# Mutations in a minibinder against LOB domain-containing 6

A tyrosine marks one end of the binding site on the target, LOB domain-containing 6 from Pentapetalae, where it closes a helical stripe of leucines. All structures and binding effects here are model predictions, and experiments might show otherwise.

Target sequence: MASSSSNSPCAACKSLRRKCQPECVFAPYFPPDQPQKFANVHKVFGASNVTKLLKELQPHQREDAVNSLAYEAEMRLRDPVYGCVGVISVLQHQLRQLQTDLRYAKSELSKYKNLGHDGLIEASTHHHHHPRST

Starting binder: GIREEIERQIREYKEMKKEYEEYLRSSPTDEELEREERRLEEELARSSDPYERRVLRLELQIVRIKQEMRIAVRAFIRDLQKLIERLEAL

Backbone model:
């Protein structure tokens, strides 16, 4: 049965900002009340790849295939892999900053030790006879 | 197509996992980092020189970041393996 004209484009056409034609290949599988379903599949697999898949499958195979891809896309986007990469990047940045600070601090310590500041008690000459107070 | 895209993603994730596994093999172990942490803590407890203390504090922070890094990398490898297995089952 050809679909009647629709007041709501399917989720795919809404997302792609195009007119939803009666023969839209996405419309049966991406209803407008599930916008995240298409958004996830588009982001993970790409709309052109999904179009090729739908056209290669027989109609009775399409819904299960799309639902399998939607589930995998949702799991991929919620996968802690994305969070773990972010944590690793933050730690790498912090490490680089600390290593730079350490090089500078070691240089400052070296200068300090070469000037004899590490516990030298002032010795007075005859002209400088002052006891050191604490 | 979809199958080629999935296969490409599997290859990318496997290469990434391999790189992080090599990082764990080529960097100091948890035991080595813990030993260094304890050494630095003892040196810091005995130090009164502010320039020396600054160096020791920075060295200690670096060891602790490396410990955190190993934990994060192991978690990432585990999650990558699960993702690869899911993709291969499609």

The 90-residue binder lays its third helix along the target from Val81 to Leu109 and reaches the target's Tyr112. Its first helix touches target Phe45 and Arg76. Each variant is compared with its parent, the best design so far.

## Phe76→Leu/Asp79→Thr/Lys82→Val

Binder Phe76 rests on target Val81, Cys84, Val85 and Ile88. Binder Asp79 touches target Pro80 near the target's own Asp79, while binder Lys82 has no stable contact. Predicted binding improves, and this variant becomes the parent.

Leu76 and Thr79 keep the same packing partners, Val82 stays free, and binder Arg86 loses its salt bridge to target Glu72. Relief of repulsion between the aspartates may contribute, although no mutation is isolated.

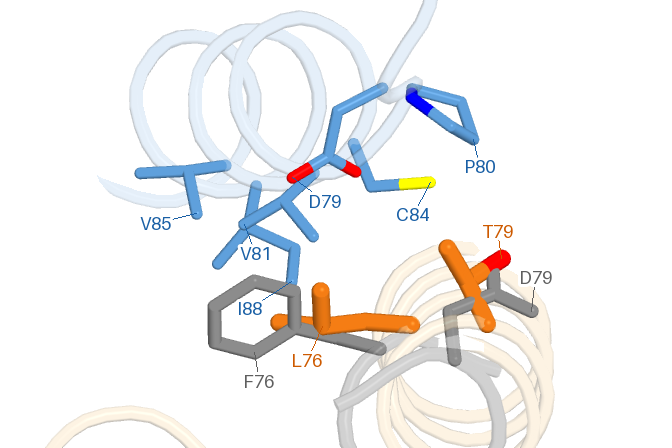
Phe76→Leu/Asp79→Thr, with old side chains gray, new ones orange, and target residues including Asp79, Pro80 and Val81 blue. Each close-up shows one of several predicted models, with close polar atoms joined by dashes; only those that persist from model to model count as bonds in the text.

## Val55→Glu/Leu90→His

Val55, in the third helix, lies against target Ala105, Lys106 and Leu109, and the binder's terminal Leu90 meets target Glu72. Checked in silico, the pair looks like a downgrade.

The binder shifts, Glu55 retains only Lys106, His90 has no stable partner, and the first helix loses contacts. Placing a carboxylate on a largely nonpolar patch is a plausible cost.

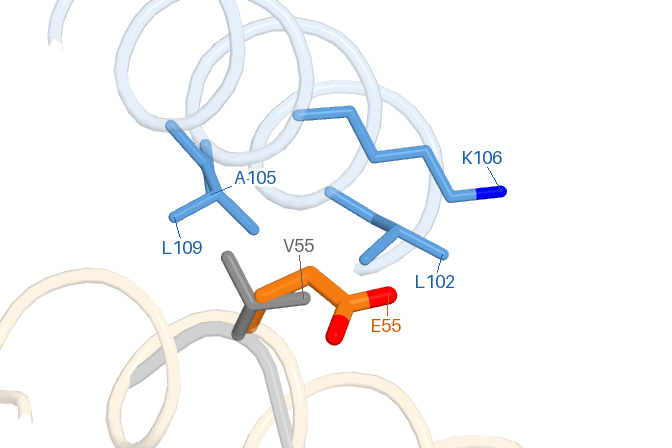
Val55→Glu beside target Ala105, Lys106 and Leu109, with the old binder overlaid on the new pose.

## Leu58→Tyr/Glu59→Pro

Binder Leu58 touches target Asp101 and Leu102, while its neighbour Glu59 meets Leu102 and forms a salt bridge with target Lys106. The prediction places this variant below the parent.

Tyr58 adds target Leu98 and Ala105, but the salt bridge disappears and binder Ile62 leaves Leu102. Proline lacks a backbone amide hydrogen and probably disturbs the third helix as well.

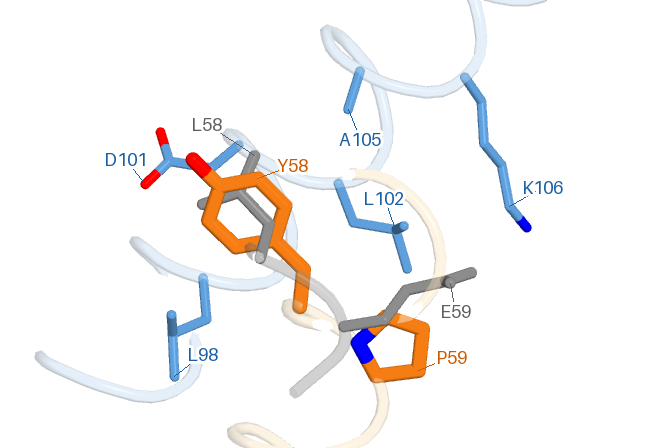
Leu58→Tyr/Glu59→Pro with target Leu98, Asp101, Leu102, Ala105 and Lys106.

## Lys66→Leu

Lys66, midway along the third helix, only grazes target Leu95. When binding is modelled, the result is parity with the parent, which is retained.

Leu66 now rests against Leu95. The pairing is chemically suitable but may add little, because binder Ile62 and Ile65 already cover that leucine.

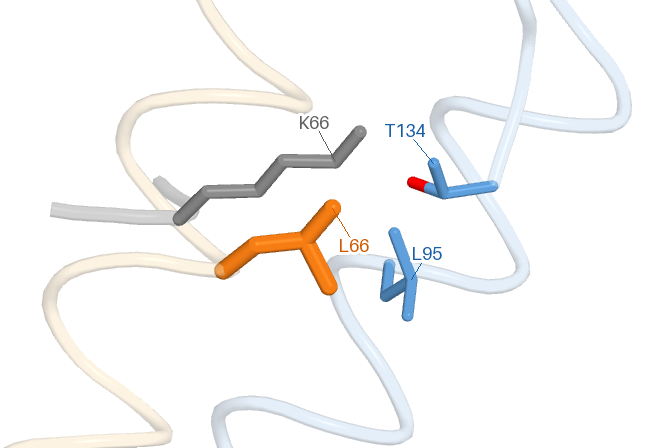
Lys66→Leu with target Leu95 and Thr134.

## Ile2→Thr/Ala72→Gly/Leu90→Gln

Ile2, in the first helix, contacts target Phe45, Leu53 and Leu69. Binder Ala72 brushes target Val87, Ile88 and Leu91, and binder Leu90 meets target Glu72. Predicted binding holds steady, and the parent stays.

Thr2 and Gln90 make no lasting contact, Gly72 only skims Ile88, and binder Leu87 leaves Glu72. The contacts at the binder's two ends therefore seem to contribute little.

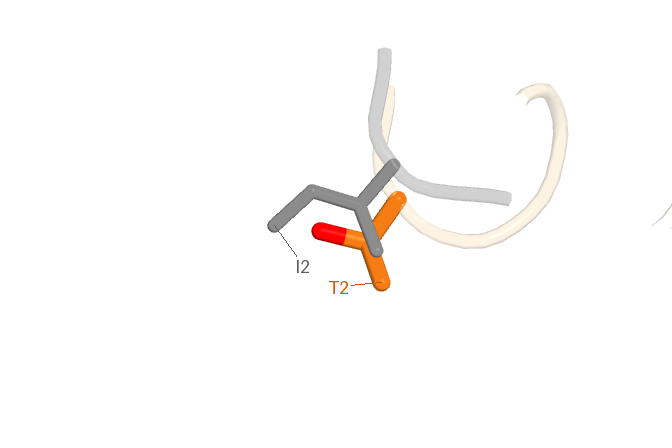
Ile2→Thr, with the old binder overlaid on the new pose and no target residue near enough to draw.

## Arg78→Trp

Arg78 sits late in the third helix without a consistent target partner. In silico, the mutation looks like an upgrade, and it is carried forward.

Trp78 lies against target Leu53, Leu57, Ala65, Ser68 and Leu69. The binder repositions, bringing its Ile71, Ala72 and Ala75 onto target Tyr71, Ile88 and Ser68, respectively, while its first helix gives up contacts with target Leu53 and Val81. This single mutation accounts for the gain, probably because the broad indole ring covers a mostly hydrophobic pocket that suits a charged arginine poorly.

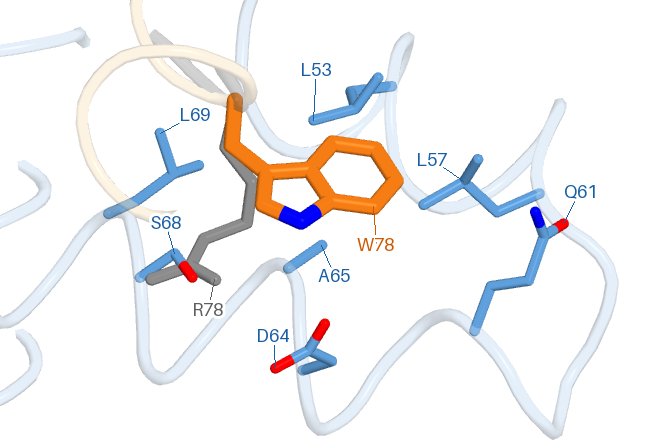
Arg78→Trp among target Leu53, Leu57, Ala65, Ser68 and Leu69, with the old binder overlaid on the new pose.

## Ala75→Val

Binder Ala75, one turn from the tryptophan, sits against target Ser68 and Tyr71. Modelling puts the valine variant below the parent.

Val75 merely brushes target Cys84 in an altered pose. Contacts with target Val81 return, but binder Ile71, Ala72 and Trp78 lose target Tyr71, Ile88 and Leu53, respectively. The branched side chain appears too bulky for this close approach.

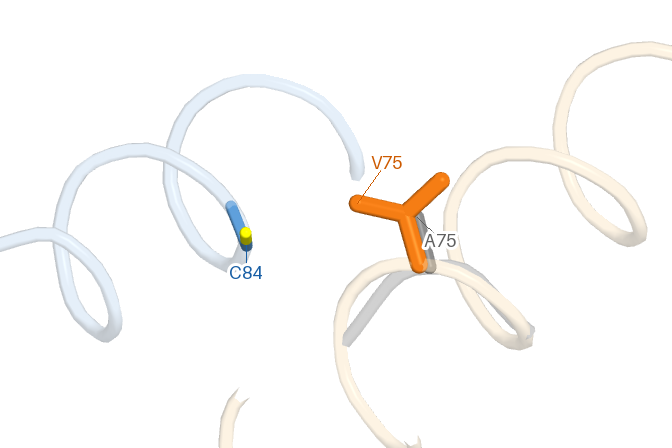
Ala75→Val near target Cys84, with the old binder overlaid on the new pose.

## Ala89→Gly

Ala89, near the binder's C terminus, lightly touches target Lys52. Computed binding is on a par with the parent, so the mutation is not kept.

Gly89 has no stable contact, suggesting that the lost methyl group matters little here.

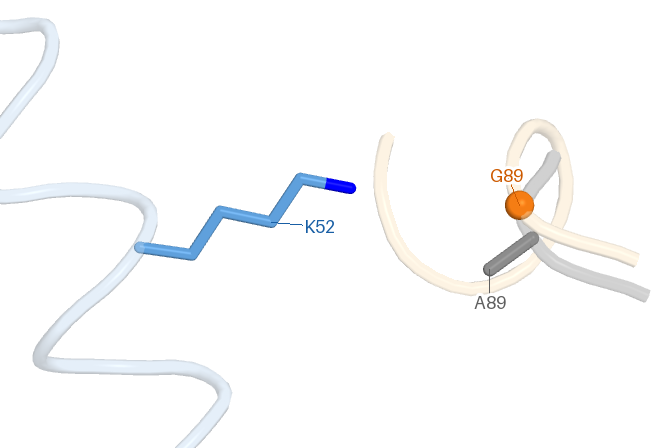
Ala89→Gly beside target Lys52.

## Glu19→Gly/Glu85→Val

Glu19, in the first helix, has no regular target partner, whereas Glu85, in the third, lies near target Glu56. Predicted binding improves over the parent, and both mutations are carried forward.

Gly19 remains out of contact, Val85 leans on target Lys52, and binder Arg86 gains target Asn49. Exchanging charge repulsion for nonpolar packing at position 85 is the likelier explanation, although the mutations are not tested separately.

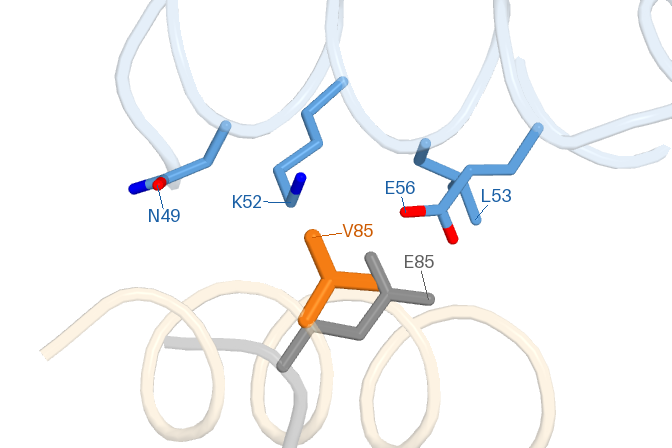
Glu85→Val with target Asn49, Lys52, Leu53 and Glu56.

## Tyr51→Arg/Trp78→Tyr

Tyr51, at the start of the third helix, contacts target Glu108, Leu109 and Tyr112. Binder Trp78 occupies its pocket and, in this parent, hydrogen-bonds to target Asp64. A computational check shows no clear difference, and the parent stands.

Arg51 keeps only Tyr112, while binder Glu52 picks up Leu109. Tyr78 loses target Leu53 and the hydrogen bond but retains the other pocket contacts, so another aromatic ring may serve there.

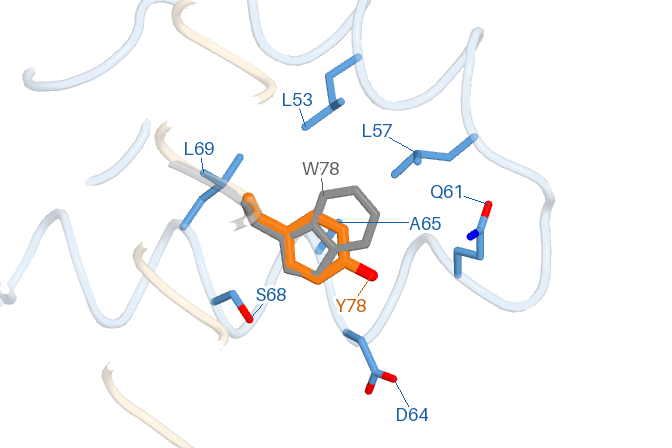
Trp78→Tyr among target Leu53, Leu57, Asp64, Ala65, Ser68 and Leu69.

## Glu68→Gln/Leu83→Lys/Val85→Met

Along the third helix, Glu68 touches target Leu91, Leu83 has no stable partner, and Val85 meets target Lys52. The prediction places the variant level with the parent, which is kept.

Gln68 preserves its contact, Met85 adds target Leu53, and Lys83 brings a positive charge near target Arg76. Added packing and repulsion may cancel, or each may be minor.

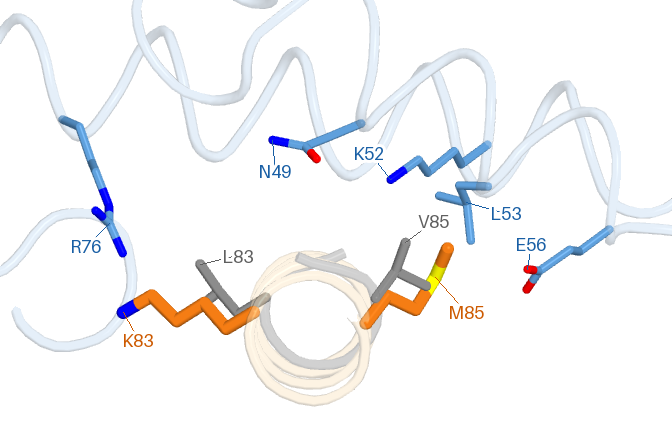
Leu83→Lys/Val85→Met with target Lys52, Leu53, Glu56 and Arg76.

## Glu43→Ala/Glu68→Gln

Glu43, in the second helix, makes no lasting target contact, and binder Glu68 lies against target Leu91. The modelled result is parity, leaving the parent unchanged.

Ala43 is also unengaged, and Gln68 still meets Leu91. That contact probably uses the methylene groups common to glutamate and glutamine, with little role for charge.

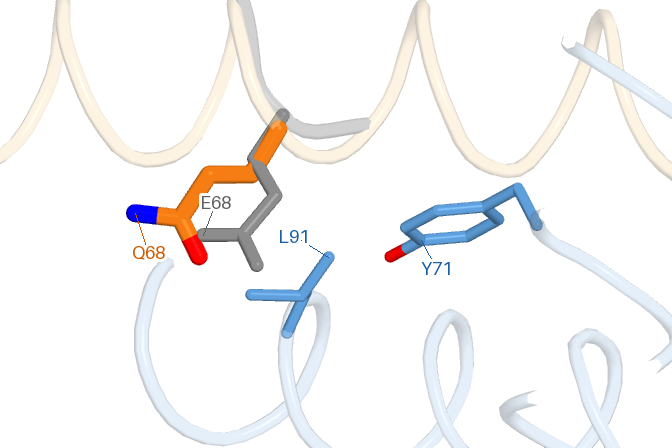
Glu68→Gln with target Tyr71 and Leu91.

## Tyr20→Phe/Glu52→Gln/Leu83→Asp

Binder Tyr20 and Glu52 graze target Ile88 and Leu109, respectively, and binder Leu83 has no consistent partner. Expected binding holds steady, and none of these mutations is adopted.

Gln52 still skims Leu109, while Phe20 and Asp83 make no stable contact. All three positions appear peripheral to the interface.

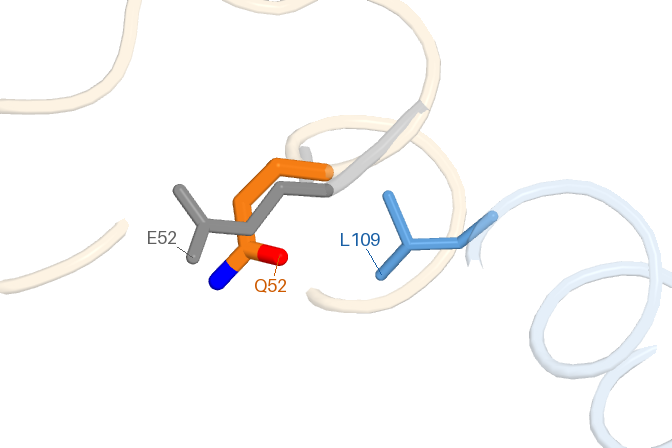
Glu52→Gln beside target Leu109.

## Arg54→Trp/Thr79→Ile/Val85→Ile

In the third helix, Arg54 touches target Ala105, Thr79 sits against target Phe45 and Glu72, and Val85 meets target Lys52. Checked in silico, this variant looks like a large downgrade.

Trp54 spreads over target Tyr104, Ala105 and Glu108, but the binder moves. Ile79 only brushes target Val81 and Cys84, and Ile85 disengages. Binder Ile71 and Ala75 both lose target Tyr71, and Ala75 also leaves target Ser68. Crowding at position 79 or a competing contact from Trp54 could displace the helix, but the causes cannot be separated.

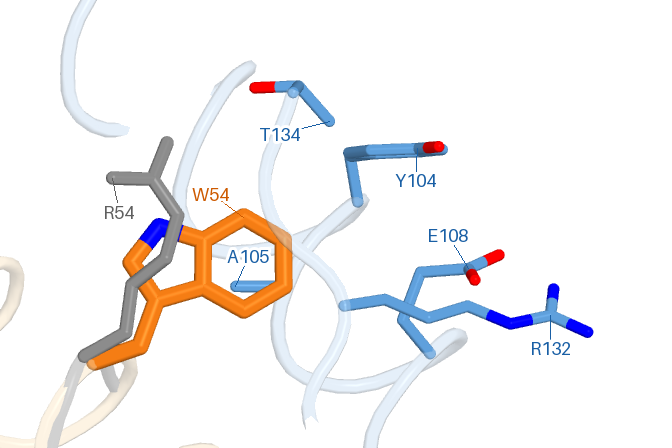
Arg54→Trp near target Tyr104, Ala105 and Glu108, with the old binder overlaid on the new pose.

## Met69→Val

Met69, in the middle of the third helix, spans target Ile88, Leu91 and Gln92. Modelling ranks the variant alongside the parent, which remains in place.

The shorter Val69 reaches only Leu91. Binder Ala72, Val73 and Leu76 also cover Ile88, which may make the methionine's reach dispensable.

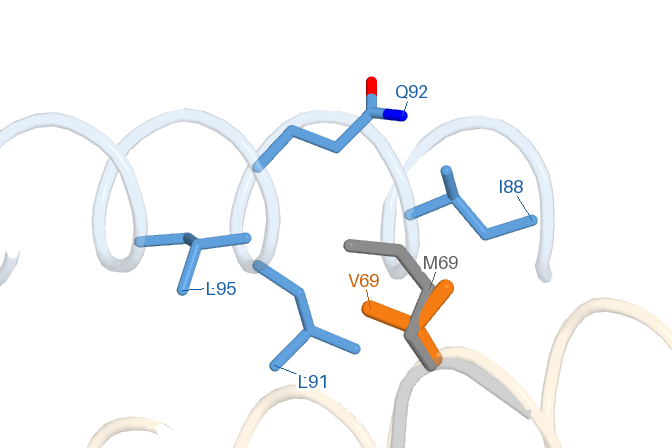
Met69→Val with target Ile88, Leu91, Gln92 and Leu95.

## Asp49→Glu/Leu58→Met/Ile62→Leu

Asp49, in a binder loop, touches target Tyr112. Binder Leu58 meets target Asp101 and Leu102, and binder Ile62 contacts target Leu95, Leu98, Gln99 and Leu102. Predicted binding matches that of the parent, which is retained.

Glu49 adds a hydrogen bond to Tyr112, Met58 adds target Leu98 and Ala105, and binder Lys66 settles on Leu95. Leu62, however, loses Gln99 and Leu102, so gains and losses may offset each other.

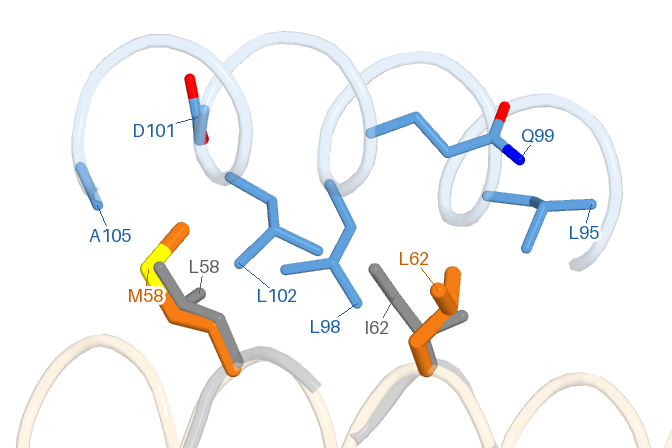
Leu58→Met/Ile62→Leu with target Leu95, Leu98, Gln99, Asp101, Leu102 and Ala105.

## The final design and what the target favors

The best design carries Glu19→Gly/Phe76→Leu/Arg78→Trp/Asp79→Thr/Lys82→Val/Glu85→Val. It is predicted to bind far better than the starting binder, and its interface is modelled with confidence.

Final sequence: GIREEIERQIREYKEMKKGYEEYLRSSPTDEELEREERRLEEELARSSDPYERRVLRLELQIVRIKQEMRIAVRALIWTLQVLIVRLEAL

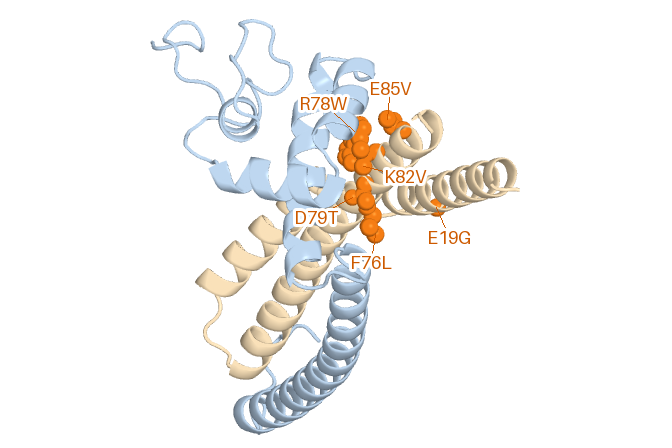
The final complex, with the target pale blue, the binder pale orange and side chains that differ from the start as orange spheres.

The predictions favor one long binder helix covering two target surfaces. On the first, binder Val55, Leu58, Ile62, Ile65, Met69 and Leu76 supply nonpolar side chains to the stripe from target Cys84 to Leu109, while binder Glu59 pairs with target Lys106. Conservative changes at binder positions 58, 62, 68 and 69 appear tolerated but bring no predicted gain.

On the second, the predictions favor a large aromatic residue at binder position 78, against target Leu57, Ala65 and Leu69, with tryptophan also reaching Leu53 and Asp64. They favor a small residue at binder position 75, facing target Ser68 and Tyr71. Binder Thr79 and Val82 cover target Phe45, and valine or methionine at binder position 85 suits target Lys52.

The models disfavor valine at position 75 and, on the weaker evidence of combined mutations, acidic residues near target carboxylates, glutamate at 55, proline within the helix, and the combination of Trp54, Ile79 and Ile85. Extra local contacts are not expected to help if they come at the cost of the helix's fit across both surfaces.